# A minibinder for L-threonylcarbamoyladenylate synthase

The target is a bacterial L-threonylcarbamoyladenylate synthase, an enzyme that makes a precursor for tRNA modification.

Target sequence: MVKIIPKNHPDAVKEACNVLYDDGIIVYPTDTIYGFGCNAKSEAAINKLNSLKKRKGPMSVLCPNIETALEWMNLPDLQKLASKKRLGGKNTVIVPVKDNIVSSIILGKNGTLGIRIPQNDFCANISKKYPNPITTTSVNQTGFDPHIDPTEINKEFKHNIDLLIDHGIINGKGSKIHLLEKGIWKVLRK

The site includes a helical stretch from Asp77 to Arg86 and two strands spanning Ile177 to Arg189, which turn at Lys182 and Gly183. Pro58, Ile94 and Lys109 lie alongside.

Starting binder: MDYTLEELEALIDEISRGPPEYVDEIMEQGPHPYDDMTPRERREYILRENEELLRELRERRRRR

Structure prediction before any mutation:
């Protein structure tokens, strides 16, 4: 049975951090859709999430602000500066990052990481409070549409997640995805 | 290491002619934005995405 806490509950961030410290899985609202979160430096937590989604491979993570995202990047200064206009809100930016930012099992080709800075108070507060990056990936099994309704999320995933941060129905679509590859920016998803 | 203007322009041309490349690991379901574009349309789209970068590199070359 999953614990369910409203987004506006004063202990929501504290309870989520406790779950993350214990290598647990949270579901939480963003400015686009609900996401699955776990400690991005824990292979154990990441492996649980991969089993749940029936997939392996890279995941995006929350980042608290633009300055932190730029510090993570393994890029020349001109390319870092070019990334700033793409960061934040309903955008995911995929760029090479420095060693030891996250577990290598969620990095993409050439050491790339998806980075999100959602325009959402819960995301902002937890990413500042929790000392490691937190994963963000759509709440679905691979191949199915992301869930928008926390009651449906609970029905499907209650035995696989430890905490659901409830903000009602979030009728959005996944973020726009920008990739920096070989020095040029591409859009992978509008 | 910074790319030169010429290197970026050549890379944009190469990518525009090839098939779209997916990043398997974080792609959500759905069509790639280039799927219904010609190579010319793809080139224009990529050039727009990199317009500020290319402008800065042209300015740096001019100062040399």
């Amino acid at each position: 049975m999953v614990k369910i806490i409203p987004k506006n509950h004063p202990d929501a961030v504290k309870e989520a951090c406790n779950v993350l410290y214990d290598d647990g899985i949270i579901v939480y609202p963003t400015d686009t859709i609900y996401g699955f979160g776990c400690n991005a430096k824990s292979e154990a937590a990441i492996n649980k999430l991969n089993s749940l989604k029936k997939r392996k491979g890279p995941m995006s993570v929350l980042c608290p602000n633009i300055e932190t995202a730029l510090e993570w990047m393994n890029l020349p200064d001109l390319q870092k500066l070019a990334s700033k206009k793409r960061l934040g809100g309903k955008n995911t930016v995929i760029v090479p990052v420095k060693d030891n930012i996250v577990s290598s099992i969620i990095l993409g080709k050439n050491g790339t990481l998806g980075i999100r800075i959602p325009q959402n108070d819960f995301c902002a507060n937890i990413s500042k409070k929790y000392p490691n990056p937190i994963t963000t990936t759509s709440v679905n099994q691979t191949g199915f549409d992301p869930h928008i309704d926390p009651t449906e999320i609970n029905k499907e995933f209650k035995h696989n997640i430890d905490l659901l941060i409830d903000h009602g129905i979030i009728n959005g679509k996944g973020s726009k995805i920008h990739l920096l590859e070989k020095g040029i920016w591409k859009v992978l998803r509008k | 290491m910074d790319y030169t203007l010429e290197e970026l322009e050549a890379l944009i041309d190469e990518i525009s002619r090839g098939p779209p490349e997916y990043v398997d690991e974080i792609m959500e379901q759905g069509p790639h934005p280039y799927d219904d574009m010609t190579p010319r349309e793809r080139r224009e789209y990529i050039l727009r995405e990199n317009e500020e970068l290319l402008r800065e590199l042209r300015e740096r070359r001019r100062r040399r």

Each round makes swaps in the template, the best binder so far, and is compared with it. All structures and binding effects here come from computation, not from experiment.

## Round 1: L8Y and I26V

Binder Leu8, in helix 1, rests on target Gly183 and Ile184, while Ile26, in helix 2, meets target Ile94. Under L8Y and I26V, predicted binding is essentially unaffected, so the template stays. Tyr8 adds a hydrogen bond to the Gly183 backbone, and Val26 moves to target Arg55, Pro58 and Met59. Binder Leu11 loses target Lys182, so gains and losses may cancel.

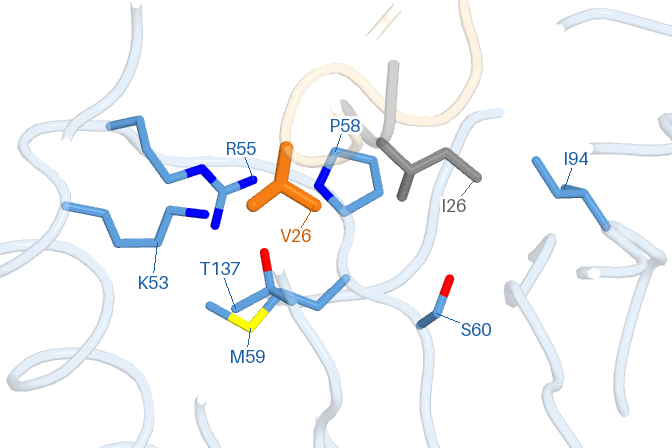
I26V near target Pro58, Met59 and Ile94, with the old side chain gray, the new one orange and target residues blue. Each close-up shows one of several predicted models, with close polar atoms joined by dashes; some don't hold up in repeat predictions, and the text doesn't count them.

## Round 2: P33L and N50I

Binder Pro33, in a loop, lies along target Val187 to Lys190. Asn50, in helix 3, touches target Ile184 and hydrogen-bonds to the Trp185 backbone. P33L and N50I modify the binder, and its predicted affinity falls sharply, with no reliable placement on the target. Isoleucine cannot make that side-chain hydrogen bond and leucine lacks proline's rigidity, so either could be responsible.

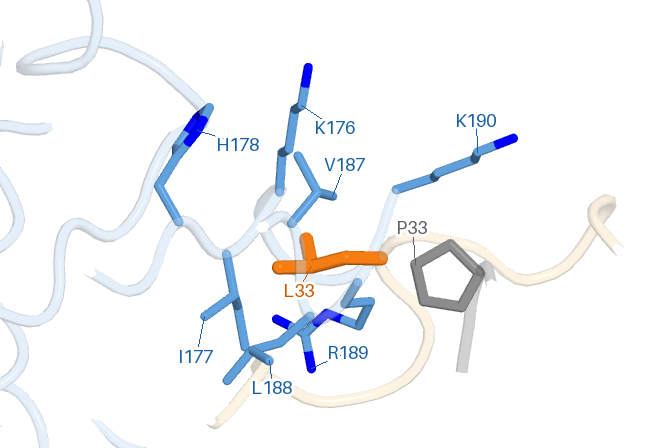
P33L, overlaid on the template's pose, near target Val187, Leu188 and Arg189.

## Round 3: E25P

Binder Glu25, in helix 2, leans on target Pro58. E25P seems to leave predicted affinity intact and is not kept. Pro25 holds the same contact, suggesting that a negative charge is not essential here.

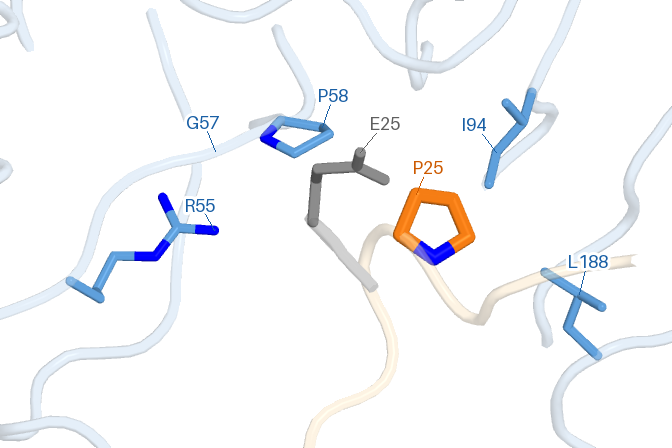
E25P beside target Gly57 and Pro58.

## Round 4: L11Y and E56W

Binder Leu11, in helix 1, touches target Lys182, and Glu56, in helix 3, touches target Leu78. Under L11Y and E56W, modelled binding is about the same, and the template stands. Both aromatics keep those partners, but the binder shifts, gaining target Pro76 and Asn110 while Val23 loses target Leu188. The added bulk apparently just trades contacts.

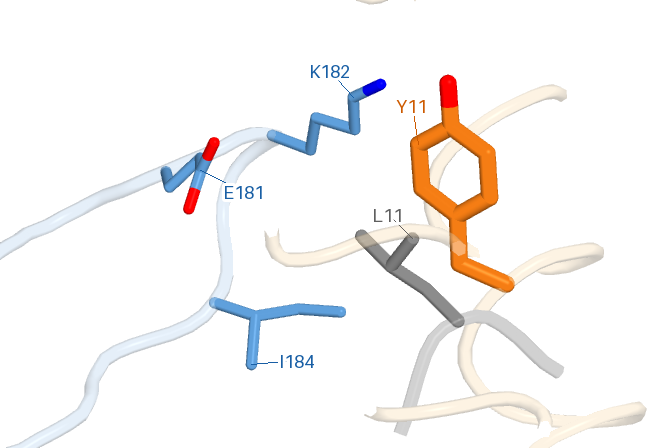
L11Y near target Glu181, Lys182 and Ile184.

## Round 5: E21R and E49L

Binder Glu21, in a loop, forms salt bridges with target Lys109 and Lys186, close to the like-charged Glu181. Glu49, in helix 3, bonds to target Arg86 and touches Val187. With E21R and E49L, expected affinity falls steeply, and the binding mode becomes uncertain. Removing two acids that face basic residues, and reversing one charge, is a plausible cause.

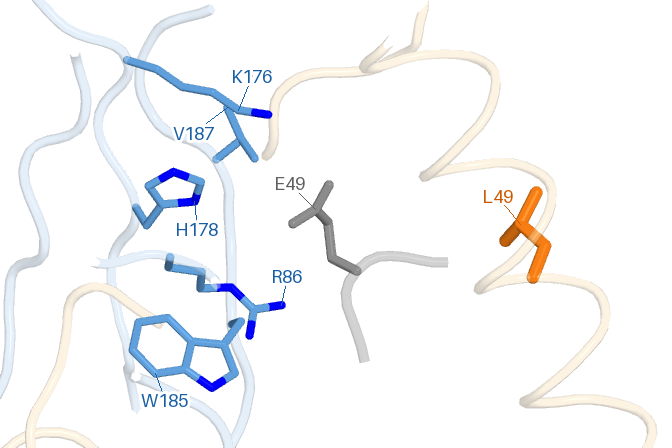
E49L, overlaid on the template's pose, near target Arg86, Trp185 and Val187.

## Round 6: E25K

Binder Glu25 again starts against target Pro58. E25K seems to diminish predicted affinity, leaving no dependable pose. Since proline is tolerated, the lost acid is an unlikely explanation on its own. A long, positive side chain may sit poorly near target Arg55.

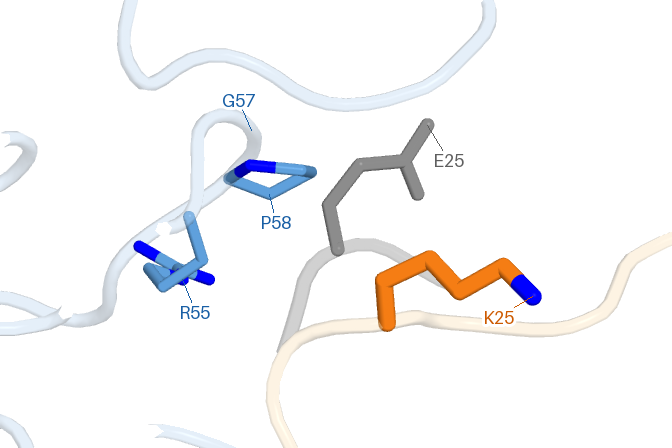
E25K near target Arg55, Gly57 and Pro58.

## Round 7: L8I and R60W

Binder Leu8 covers target Gly183 and Ile184, while Arg60, in helix 3, only grazes target Leu78. Under L8I and R60W, computed binding is much worse, and the complex is poorly defined. Isoleucine's branching or tryptophan's bulk could disturb the fit, but the two cannot be separated.

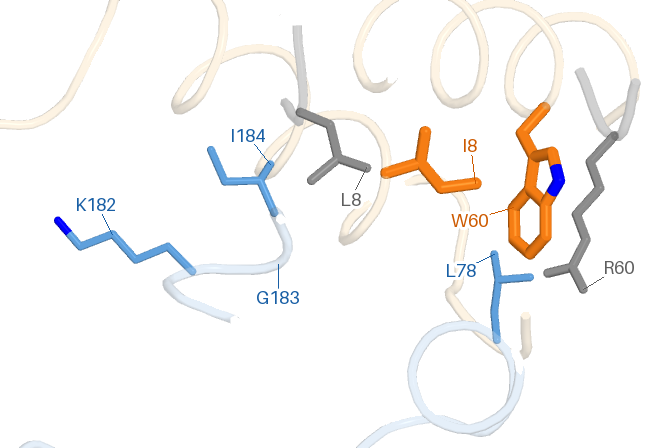
L8I and R60W, overlaid on the template's pose, near target Leu78, Gly183 and Ile184.

## Round 8: I26V and R60E

Binder Ile26 contacts target Ile94, and Arg60 sits at the edge of target Leu78. I26V and R60E alter the binder, and its predicted affinity falls, with no settled pose. Val26 is tolerated in round 1, so suspicion leans toward the charge reversal, though Tyr8 may have compensated there.

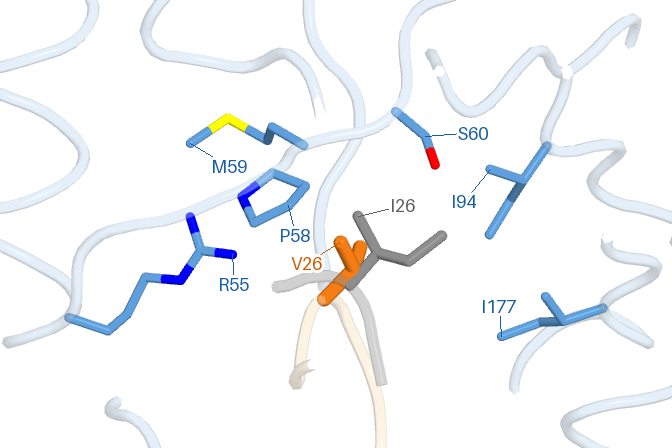
I26V near target Pro58, Ile94 and Ile177.

## Round 9: E25Y and M37W

Binder Glu25 touches target Pro58, whereas Met37, in a loop, has no lasting target contact. E25Y with M37W seems to diminish modelled affinity, and the binder's position becomes doubtful. The rings might crowd the interface or disturb the fold; the contacts do not say which.

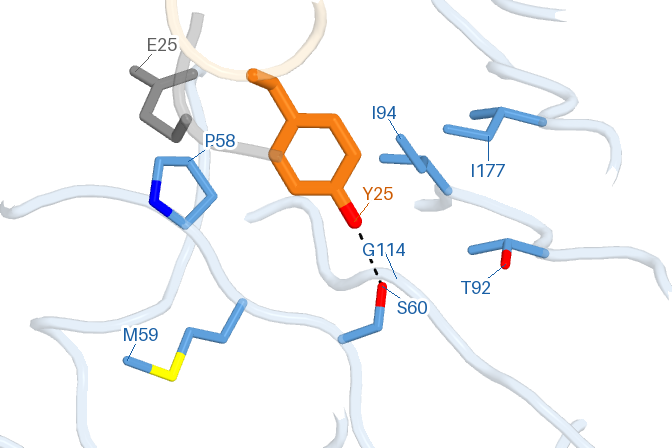
E25Y near target Pro58, Ser60 and Ile94.

## Round 10: V23L and E25K

Binder Val23, in a loop, rests on target Leu188, and Glu25 on target Pro58. Under V23L and E25K, predicted binding is worse, again without a trustworthy pose. E25K alone does similar harm, so Leu23 offers no evident rescue.

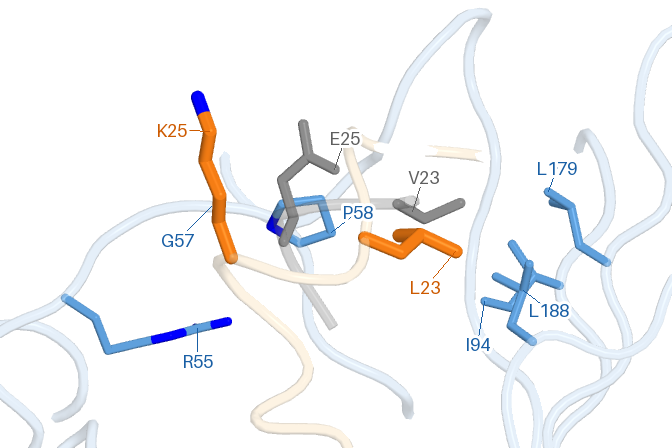
V23L and E25K near target Arg55, Pro58 and Leu188.

## Round 11: E25Q and E56R

Binder Glu25 and Glu56 meet target Pro58 and Leu78, respectively. E25Q and E56R replace both acids, and computed affinity falls heavily, leaving the docking unresolved. Each position has lost its charge before without harm, so the added arginine may clash electrostatically with this lysine-rich target.

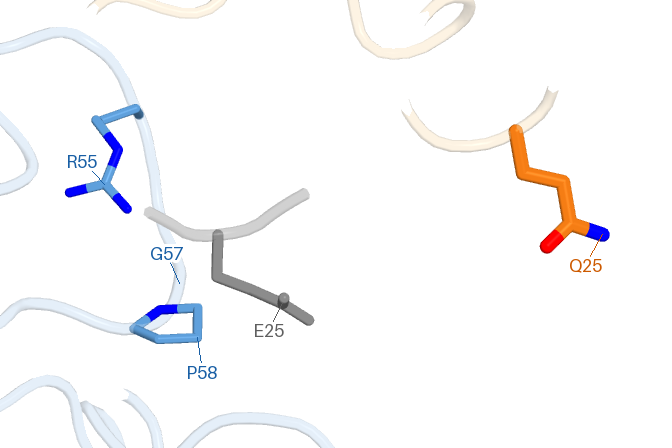
E25Q, overlaid on the template's pose, near target Arg55 and Pro58.

## Round 12: D2G and E21Q

Binder Asp2, near the N-terminus, brushes target Pro76 and Leu78, and Glu21 pairs with target Lys109 and Lys186. D2G with E21Q seems to leave expected affinity intact and is not adopted. Gln21 gives up both salt bridges, while binder Tyr22 picks up Lys109. Relief of repulsion from target Glu181 may offset the loss.

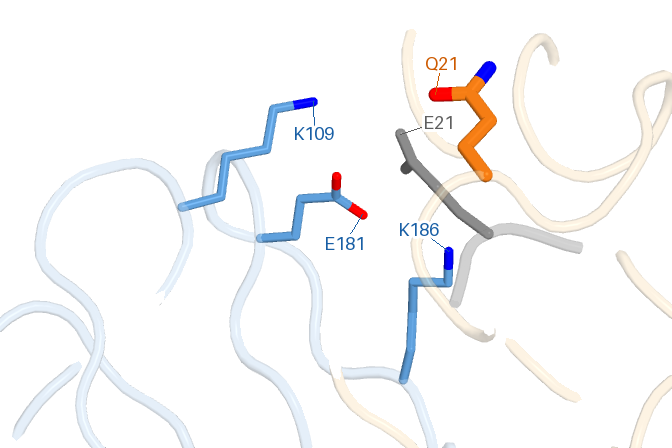
E21Q among target Lys109, Glu181 and Lys186.

## Round 13: L11R and E52D

Binder Leu11 touches target Lys182, and Glu52, in helix 3, forms a salt bridge with target Lys85. Under L11R and E52D, predicted binding is better, and this becomes the template. Arg11 reaches target Ile184 as well as Lys182. The shorter Asp52 pairs with target Arg86, which loses its salt bridge to binder Glu49. Broader coverage of the turn or the new pairing could explain the gain.

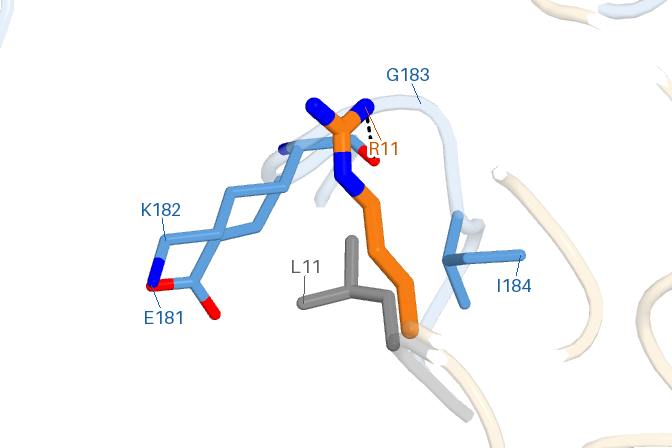
L11R beside target Lys182, Gly183 and Ile184.

## Round 14: Y3S and I26Q

In the new template, binder Tyr3, in a loop, touches target Gln79, Lys182 and Gly183, and Ile26 meets target Ile94 and Ile177. With Y3S and I26Q, modelled affinity holds steady, and the template stays. Ser3 has no consistent partner, and Gln26 only skims its neighbours, so neither original contact appears essential.

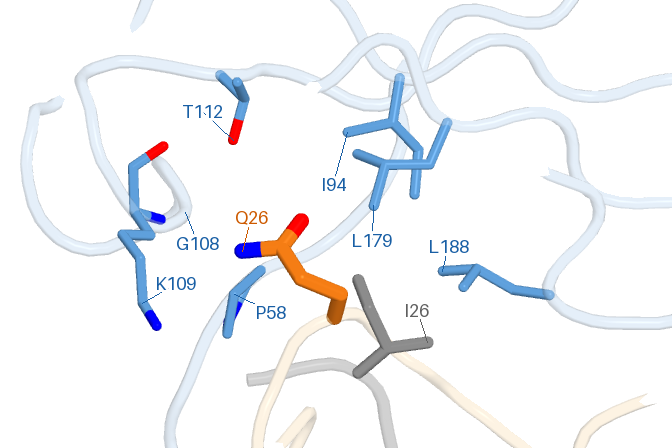
I26Q near target Pro58, Ile94 and Thr112, with the old binder overlaid on the new pose.

## Round 15: P31E and L53Q

Binder Pro31, in a loop, grazes target Leu188, while Leu53, in helix 3, nestles against target Leu78, Ala82 and Trp185. P31E with L53Q seems to diminish predicted affinity greatly, and no convincing pose remains. A polar amide probably suits that hydrophobic patch poorly, although a loosened loop may contribute.

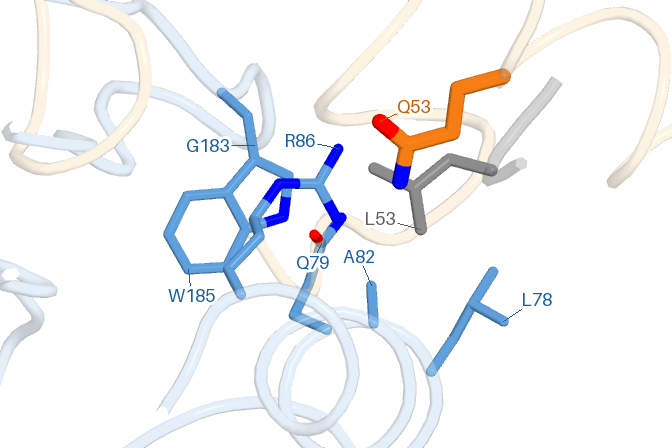
L53Q, overlaid on the template's pose, near target Leu78, Ala82 and Trp185.

## Round 16: D2W and E49K

Binder Asp2 now hydrogen-bonds to the backbone of target Leu78. Glu49 touches target Val187 and bonds through its own backbone to Arg86. Under D2W and E49K, computed binding is far worse, with the placement uncertain. Lys49 may be repelled by Arg86, but the bulky Trp2 could also be at fault.

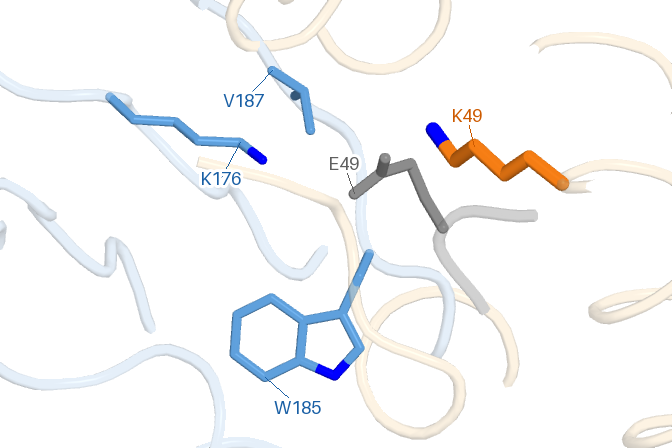
E49K, overlaid on the template's pose, near target Lys176, Trp185 and Val187.

## Round 17: L53V

Binder Leu53 sits against target Leu78, Ala82 and Trp185. Through L53V alone, predicted affinity rises, and the swap enters the template. Val53 keeps Leu78 and trades the other partners for target Gln79. A smaller side chain that remains hydrophobic may let helix 3 seat more comfortably.

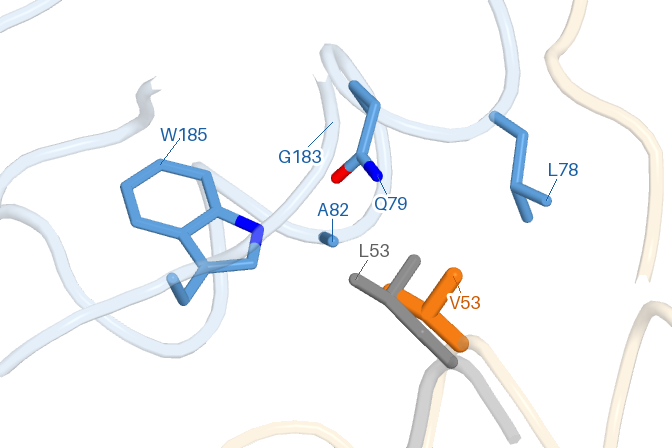
L53V near target Leu78, Gln79 and Ala82.

## Round 18: Y34F and I46L

Binder Tyr34, in a loop, lightly touches target Lys186 and Val187, and Ile46, in helix 3, just reaches target Ile184. Y34F with I46L seems to enhance predicted affinity, and both are kept. Leu46 settles onto Ile184, while Phe34 stays peripheral. Binder Glu14 and Glu21 gain salt bridges to target Lys182 and Lys109, respectively, though Ile26 loses target Ile94. Closer packing may help, but neither swap is tested alone.

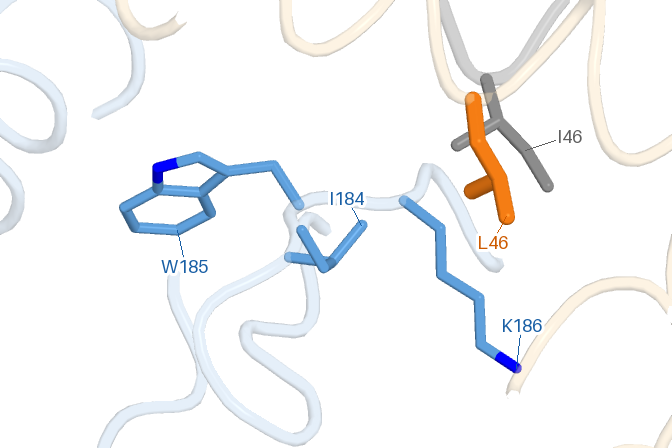
I46L beside target Ile184, Trp185 and Lys186.

## The resulting design

The best design carries L11R, Y34F, I46L, E52D and L53V. It is predicted to bind far better than the starting binder, with a confidently modelled interface.

Final binder: MDYTLEELEARIDEISRGPPEYVDEIMEQGPHPFDDMTPRERREYLLRENEDVLRELRERRRRR

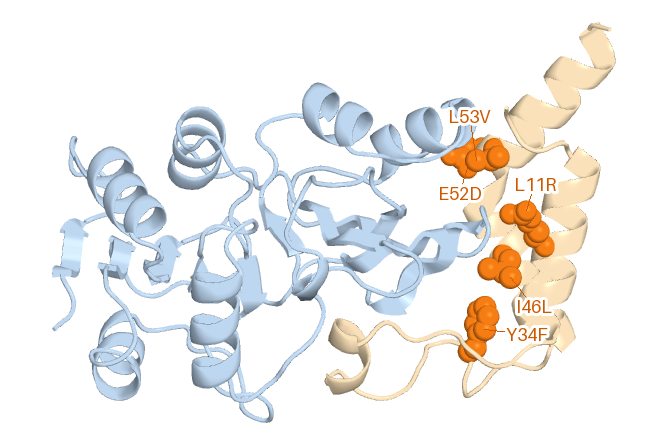
The final complex, with the target pale blue, the binder pale orange and changed side chains as orange spheres.

## What this target wants

The predictions favor hydrophobic cover for target Ile184, supplied by binder Leu8, Ile12, Ile15 and Leu46, with Arg11 alongside bonding to the Lys182 backbone. At target Leu78 they favor a compact hydrophobe at binder position 53, supported by Leu57. Val23, Ile26 and Pro33 cover target Leu188, though position 26 appears forgiving.

Polar contacts complete the modelled interface. Binder Asn50 and Tyr45 hydrogen-bond to the target backbone at Trp185 and Val187. Glu49 and Asp52 both pair with target Arg86 in the final model, and Glu14 pairs with target Lys182.

The clearest thing to avoid is lysine at binder position 25. Evidence from paired swaps also cautions against positive charge at 21, 49 or 56, a polar residue at 53, and replacing Pro31, Pro33, Asn50 or Arg60. Added aromatic bulk brings no predicted gain wherever it is tried.